# Mutating a nanobody against a Corynebacterium RusA endonuclease

The target was a RusA family crossover junction endodeoxyribonuclease from Corynebacterium, possibly a single domain of it.

Target sequence: MIQFEVNGIPARQGSKNLIRRGGKTWMVENDKNLPAWRDAIKRAAPALEAPLNIPLTVSAEIRLASPKKPQFEAPATRNAGDLDKYARAIGDALEQAGVIRDDSRICQWHLMKRFAKEGEQLGALITIEPH

Starting nanobody, numbered sequentially along its chain: EVQLVESGGGLVRAGGSLRLSCAASLRTFTLGLYVIGWFRQDPGKEREFVAAINWFDGSTSYPDSVKGRFTISKDNARNAVYLQMNNLKPEDTAVYYCAVRLLLRRSKGEYVYWGQGTQVTVSS

Structure prediction before any mutation:
């Protein structure tokens, strides 16, 4: 079992905007925090001698900022984002960091998102296990 | 600061069996990113690799000289590794050491923590 803490503002991946400029159309990632979030994951991840290259289970407990007047006890609004988009960001970052060979090795995700508690940093607790 | 203690060595007749144990007194690596290996050494010779187990994924490796006769296993709850040695031969007589290699880039594939060893003697 590999487990490590990532501090930073969690970001989504795979939600794209169409931007038109100079007669060209561009596809860009919607979440502007994504580059910094990927970098935070890469910095927190262990530096392995070789990527893990077996079937894996990845778990993530994602800690998000609470608005002053939250609609729900959990980050379940549209602005809180979809869990699968957070998974995509984490999977790609783990691959880029050389922790896993390919995010296709992930056969099972155990994901949750919640509000960070008072005094708690935003981020994620990431766990990686053989499937 | 990993401490390794081998046990289970002794005298056995050819064709017999022994089970060696390697107990870790302290674990400094909570990530499970290590390999525990067994090595053996006769006086005046270089150490010979005997078996290894990857703690993370449970994969094992053996040289041809012991393949099919020796089996390495782990017990997560006891922080222990076992070497089951079957069909022992006089050529298996040696001091057996357990050792730890980290699965981290900085370790460069080297075994860095070693036990004191346990004597195995196989008589004809």
């Amino acid at each position: 079992m590999i487990q490590f803490e990532v501090n930073g503002i969690p970001a989504r991946q795979g939600s794209k905007n169409l931007i038109r400029r100079g007669g060209k159309t561009w596809m860009v990632e919607n979440d502007k925090n994504l580059p910094a979030w990927r970098d935070a994951i890469k910095r927190a991840a262990p530096a392995l001698e070789a990527p893990l290259n077996i079937p894996l289970t990845v778990s993530a407990e994602i800690r998000l900022a609470s608005p002053k007047k939250p609609q729900f006890e959990a980050p379940a609004t549209r602005n809180a984002g979809d869990l699968d988009k957070y998974a995509r960001a984490i999977g790609d970052a783990l691959e880029q960091a050389g922790v896993i060979r390919d995010d296709s090795r992930i056969c099972q995700w155990h994901l949750m998102k919640r509000f960070a508690k008072e005094g708690e940093q935003l981020g994620a607790l990431i766990t990686i296990e053989p499937h | 600061e990993v401490q390794l203690v081998e046990s289970g060595g002794g005298l056995v007749r050819a064709g017999g069996s022994l089970r060696l144990s390697c107990a870790a007194s302290l674990r400094t690596f909570t990530l499970g990113l290590y390999v525990i290996g067994w090595f053996r050494q006769d006086p005046g010779k270089e150490r010979e690799f005997v078996a290894a187990i990857n703690w993370f994924d449970g994969s094992t490796s053996y040289p041809d000289s012991v393949k099919g006769r020796f089996t390495i296993s782990k017990d997560n709850a006891r922080n222990a590794v076992y070497l089951q040695m079957n069909n022992l031969k006089p050529e298996d007589t040696a001091v057996y050491y357990c050792a730890v290699r980290l699965l981290l880039r900085r370790s460069k594939g080297e075994y860095v923590y070693w036990g004191q060893g346990t004597q195995v003697t196989v008589s004809s």

All structures and binding changes here were predicted by computer rather than measured.

Variant 1. Mutating the nanobody's Leu31 to Ala, Arg101 to Gln and Arg105 to Asn was predicted to impair binding relative to the parent, the best design so far. Leu31 had rested against target Ile2 and Gln3, Arg101 had formed a salt bridge with target Glu49, and Arg105 had hydrogen-bonded to the target backbone at Ala47 and Leu48. Removing two positive charges near a glutamate may have been costly, but the variant could not be placed reliably on the target.

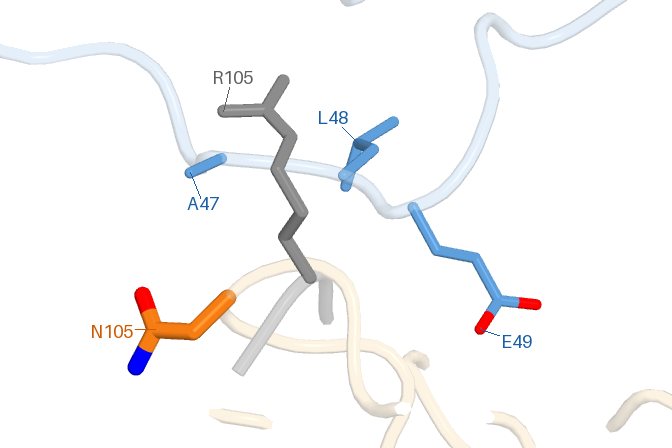
Arg105 to Asn near target Ala47, Leu48 and Glu49, with the variant laid onto the parent's pose, the old side chain gray, the new one orange and target residues blue. Here and below, any dashes link polar atoms that lie close in one sampled model; the text goes by what most predictions agree on, which may be fewer bonds.

Variant 2. With Asp57 to Leu in the binder's CDR2 loop, predicted affinity decreased. The aspartate had leaned on target Ile54, which would seem a natural partner for leucine. The new binding geometry was uncertain, and the old contact did not explain the loss.

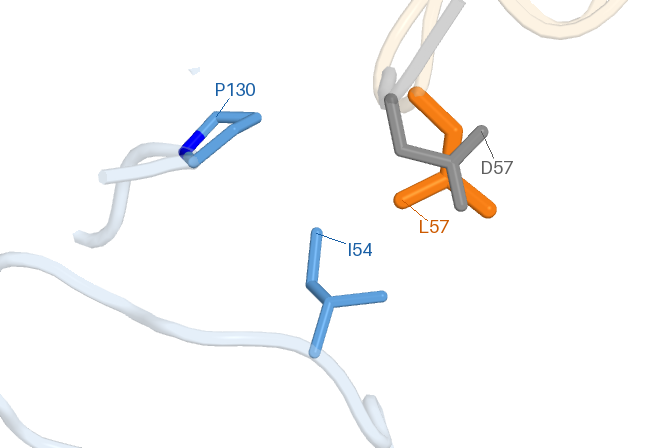
Asp57 to Leu beside target Ile54 and Pro130.

Variant 3. Leu31 to Phe, Leu33 to Ile and Leu103 to Phe were together predicted to be harmful. In the parent, the two CDR1 leucines covered target Ile2, Gln3 and Leu48, while Leu103 in CDR3 shared a backbone hydrogen bond with target Glu49. All three replacements were hydrophobic, so shape may have been the problem, though no dependable pose emerged to show it.

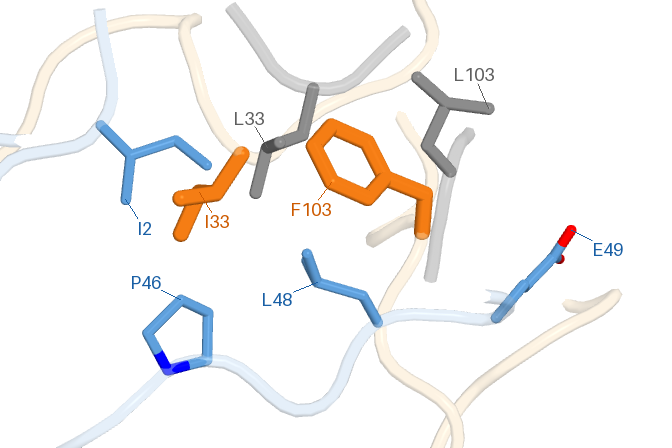
Leu103 to Phe and Leu33 to Ile, with target Ile2, Pro46, Leu48 and Glu49.

Variant 4. Three CDR1 mutations, Leu31 to Phe, Gly32 to Ser and Leu33 to Ile, lowered predicted affinity. Both leucines had touched target Ile2, whereas Gly32 had no consistent partner. Added bulk and branching might have disturbed the loop's fit, but the modelled complex was too uncertain to tell.

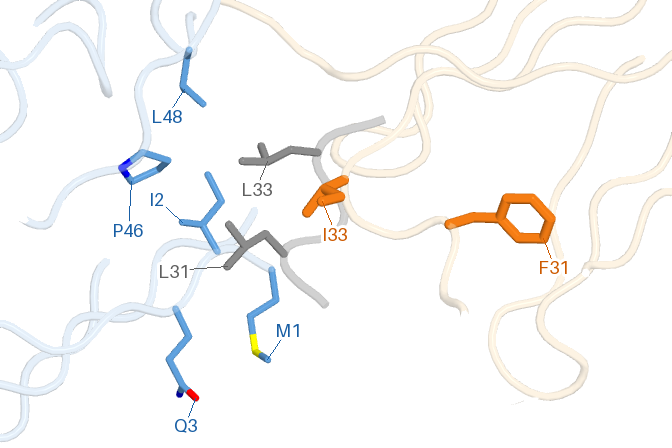
Leu33 to Ile and Leu31 to Phe laid onto the parent's pose, near target Met1, Ile2, Gln3, Pro46 and Leu48.

Variant 5. The combination of Leu33 to Asn, Leu102 to Gln and Leu104 to Glu was predicted to impair binding. Leu33 had packed against target Ile2 and Leu48, and both CDR3 leucines had grazed target Glu49. The variant's contacts were unresolved. Lost hydrophobic packing and repulsion between the two glutamates were both plausible causes.

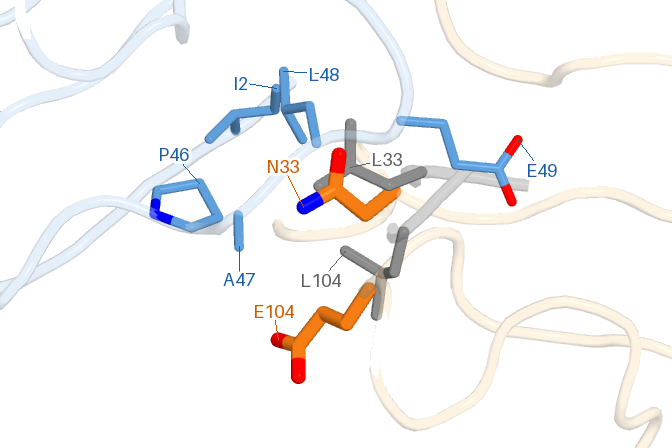
Leu33 to Asn and Leu104 to Glu, with target Ile2 and Pro46 through Glu49.

Variant 6. Gly109 to Asn in CDR3 was predicted to be harmful. The glycine had only brushed target Glu49, and the variant had no trustworthy pose, so contacts offered little explanation. Glycine allows unusual backbone angles, which this loop may have needed.

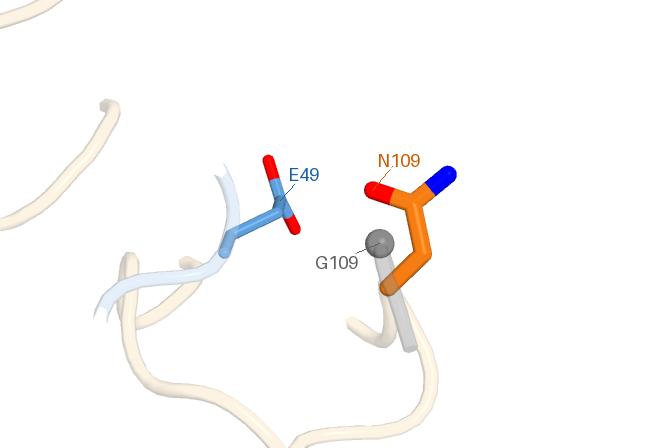
Gly109 to Asn near target Glu49.

Variant 7. Leu103 to Lys in CDR3 was predicted to improve binding, and this variant became the parent. Lysine kept the backbone hydrogen bond to target Glu49 and added packing against it, perhaps helped by their opposite charges. In CDR1, Phe29 and Gly32 gained backbone hydrogen bonds to target Gln3 and Met1 respectively, while Leu31 lost its packing on target Gln3 and Leu33 its packing on target Leu48. Some of the benefit may therefore have arisen away from the mutation.

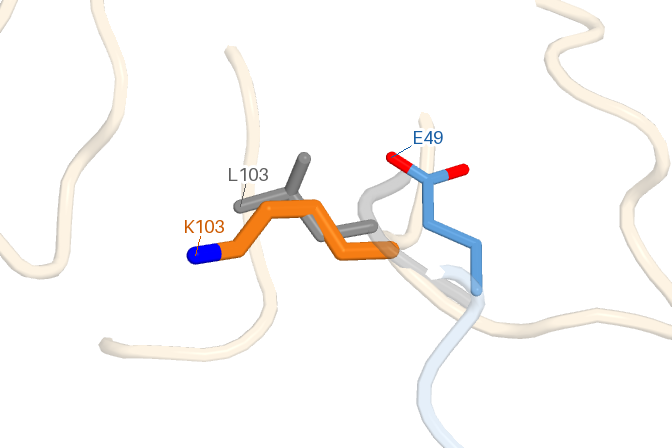
Leu103 to Lys beside target Glu49.

Variant 8. After Gly32 to Val, Arg101 to Ser and Arg105 to Lys, predicted affinity decreased. Ser101 lost the salt bridge to target Glu49, and Lys105 merely skimmed that residue, without arginine's bonds to the target backbone. The pose also shifted: Val32 met target Pro46, Leu33 left target Ile2 and Pro46, and the backbone bonds to target Gln3 and Met1 passed to Leu31 and Leu33. In this combination, keeping a positive charge at position 105 was not enough to preserve its contacts.

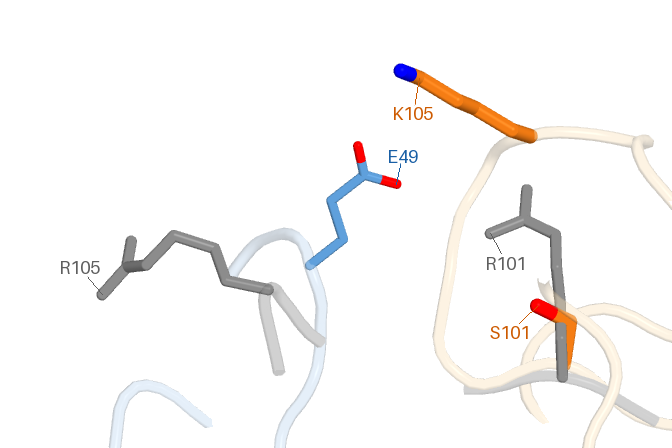
Arg105 to Lys and Arg101 to Ser near target Glu49, with the parent laid onto the variant's pose.

Variant 9. Gly32 to Ser, Lys103 to Phe and Leu104 to Asp were predicted to impair binding severely. Gly32 and Lys103 had bonded to the backbones of target Met1 and Glu49, and no reliable arrangement was found for the variant. Removing a positive charge while adding a negative one near Glu49 may have contributed.

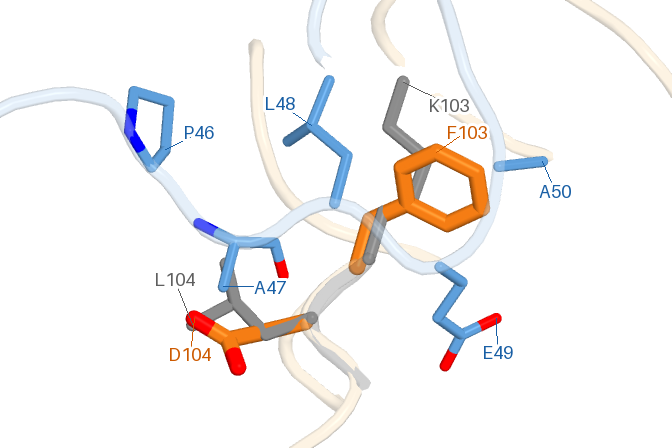
Lys103 to Phe and Leu104 to Asp along target Pro46 through Ala50.

Variant 10. With Phe29 to Arg in CDR1, predicted affinity increased, and the mutation was carried forward. Arginine retained the backbone hydrogen bond with target Gln3 and added another hydrogen bond to the same residue. That probably explained the gain, since an arginine side chain can donate hydrogen bonds to glutamine in a way a phenyl ring cannot.

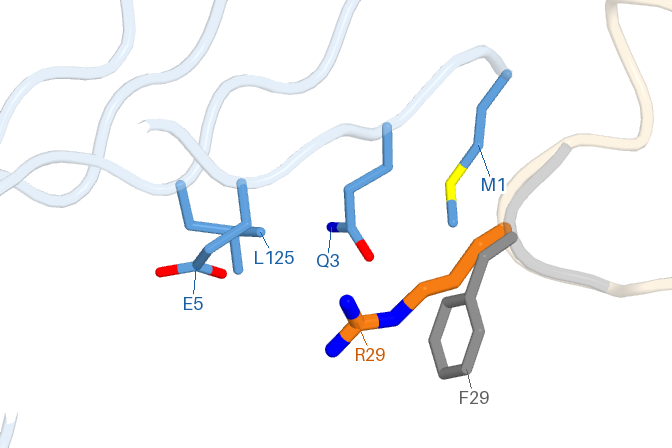
Phe29 to Arg with target Met1, Gln3, Glu5 and Leu125.

Variant 11. Thr30 to Met, Phe56 to Leu and Lys103 to Gly brought a large decrease in predicted affinity. Thr30 had made only light contact, but Phe56 had nestled among target Ile2, Leu52, Ile54, Leu56, Ile128, Glu129 and Pro130. Leucine may have underfilled this mostly hydrophobic patch, and glycine had no side chain to lay against target Glu49. Neither idea could be checked, as the variant's placement was uncertain.

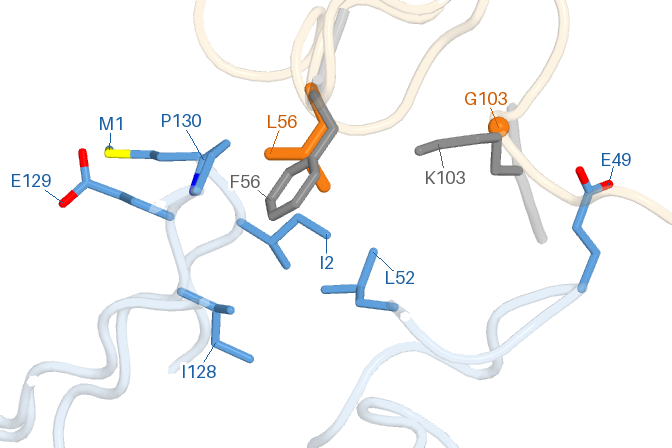
Phe56 to Leu and Lys103 to Gly laid onto the parent's pose, among target residues including Ile2, Glu49, Leu52 and Ile128.

Variant 12. Leu31 to Ala, Lys103 to Thr and Glu110 to Lys were jointly predicted to be helpful, and all three entered the parent. Ala31 grazed target Met1 as leucine had, Thr103 preserved the backbone bond and packing with target Glu49, and position 110 had no steady contact before or after. These contacts did not explain the gain, but they showed that position 103 could engage Glu49 without a positive charge.

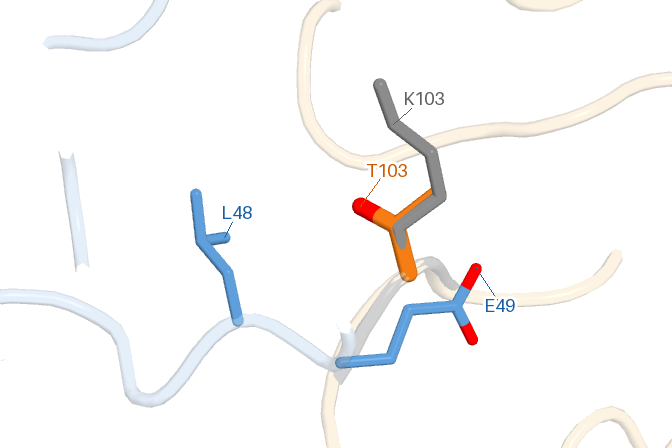
Lys103 to Thr beside target Leu48 and Glu49.

Variant 13. Thr28 to Pro in CDR1 was predicted to be harmless, leaving binding about the same. Either residue made only glancing contact with target Met1, suggesting that little depended on this side chain. The parent kept its threonine.

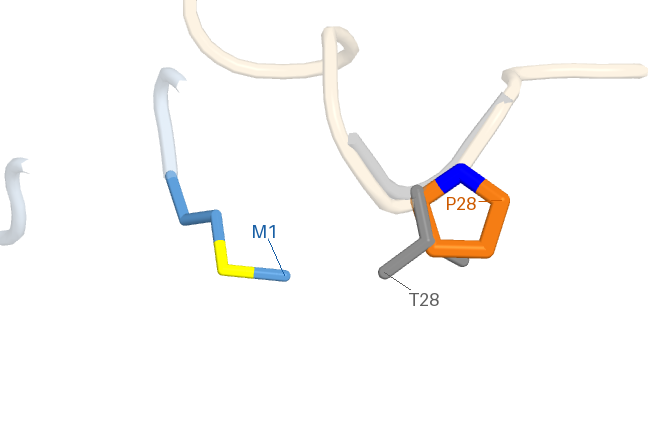
Thr28 to Pro near target Met1.

Variant 14. Gly32 to Thr in CDR1 was predicted to be very harmful. Threonine packed against target Met1 and hydrogen-bonded to its backbone, replacing glycine's backbone-to-backbone bond. Meanwhile Arg29 lost its backbone bond and packing with target Gln3, and Leu33 lost target Pro46. Making room for a side chain here apparently cost the neighbors more than the new contact was worth.

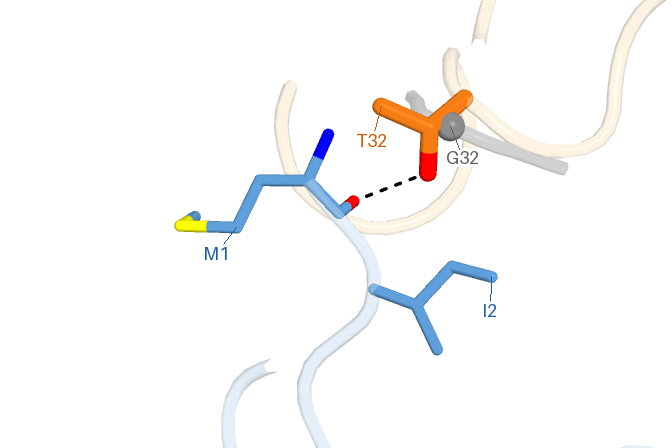
Gly32 to Thr with target Met1 and Ile2.

Variant 15. When Gly32 to Ser, Leu33 to Arg and Arg101 to Lys were combined, predicted affinity fell sharply. The original residues had supplied, in order, a backbone bond to target Met1, packing on target Ile2 and Pro46, and the salt bridge to target Glu49. A charged residue at position 33 probably suited its nonpolar partners poorly, but with three mutations and no clear pose, the cause stayed open.

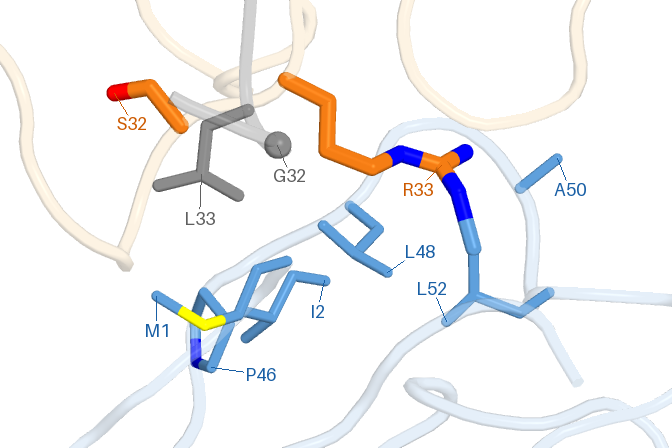
Leu33 to Arg and Gly32 to Ser, with target Met1, Ile2, Pro46, Leu48, Ala50 and Leu52.

Variant 16. Arg101 to Tyr in CDR3 was predicted to impair binding greatly. Tyrosine still reached target Glu49, hydrogen-bonding to it and packing against it, but the salt bridge was gone. This single mutation suggested that a neutral contact was a poor substitute for the charge pair.

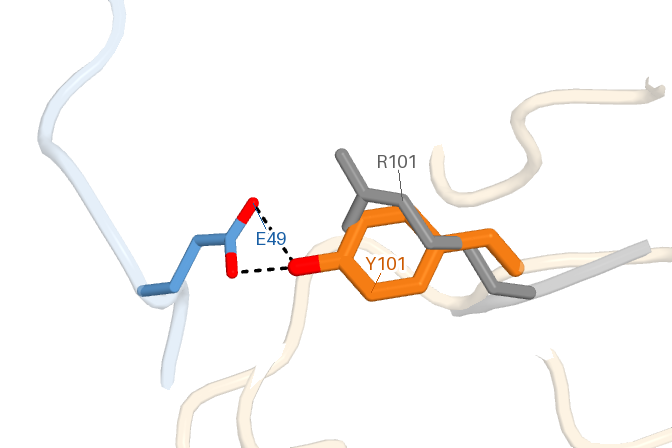
Arg101 to Tyr beside target Glu49.

Variant 17. Leu33 to Ile, Phe56 to Trp and Arg105 to Leu were predicted to be highly harmful. Leu33 and Phe56 had both packed on target Ile2, and Arg105 had held target Ala47 through Glu49. The variant could not be positioned with confidence. Tryptophan may have been too large for the hydrophobic patch, and leucine's side chain could offer no hydrogen bond to the backbone of target Leu48.

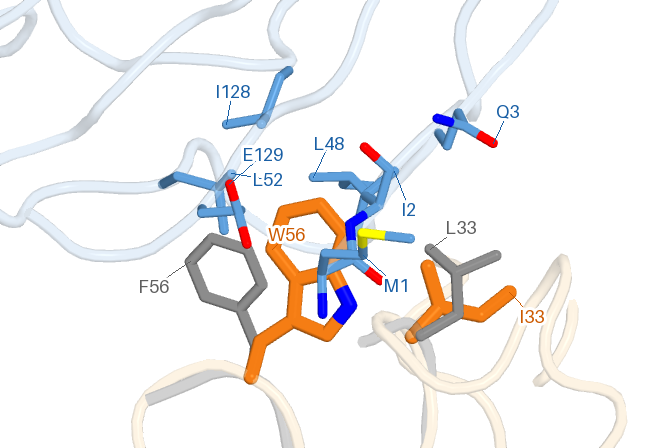
Phe56 to Trp and Leu33 to Ile laid onto the parent's pose, near target residues including Ile2, Leu48, Leu52 and Ile128.

The best design overall was variant 12, which differed from the start by Phe29 to Arg, Leu31 to Ala, Leu103 to Thr and Glu110 to Lys. Its predicted binding was far better than the starting nanobody's, and its interface was modelled with confidence.

Final sequence: EVQLVESGGGLVRAGGSLRLSCAASLRTRTAGLYVIGWFRQDPGKEREFVAAINWFDGSTSYPDSVKGRFTISKDNARNAVYLQMNNLKPEDTAVYYCAVRLTLRRSKGKYVYWGQGTQVTVSS

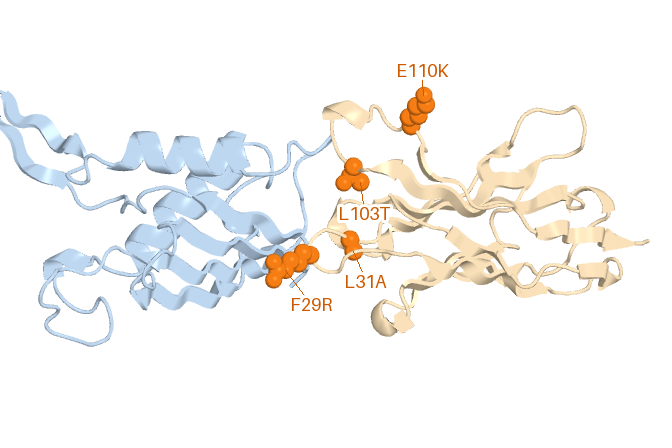
The whole final complex, with the target pale blue, the binder pale orange and side chains that differ from the start as orange spheres.

The predictions favored a binder that held three parts of this target. Along target Met1 to Gln3, they favored backbone hydrogen bonds from CDR1, with a hydrogen-bonding arginine at binder position 29, glycine at 32 and a hydrophobic leucine at 33. On the patch around target Leu52, Ile54 and Ile128, binder Phe56 provided broad aromatic packing, although its replacements were tested only alongside other mutations. At the target loop from Ala47 to Glu49, the favored binder residues were Arg101 for the salt bridge, Arg105 for bonds to the backbone, and lysine or threonine at 103.

The clearest things to avoid in the binder, by these predictions, were added bulk at position 32 and loss of the charge at 101, followed by leucine at 57 and asparagine at 109. Combined mutations gave more tentative warnings against acidic residues at 104, polar residues at 33, and resizing Phe56.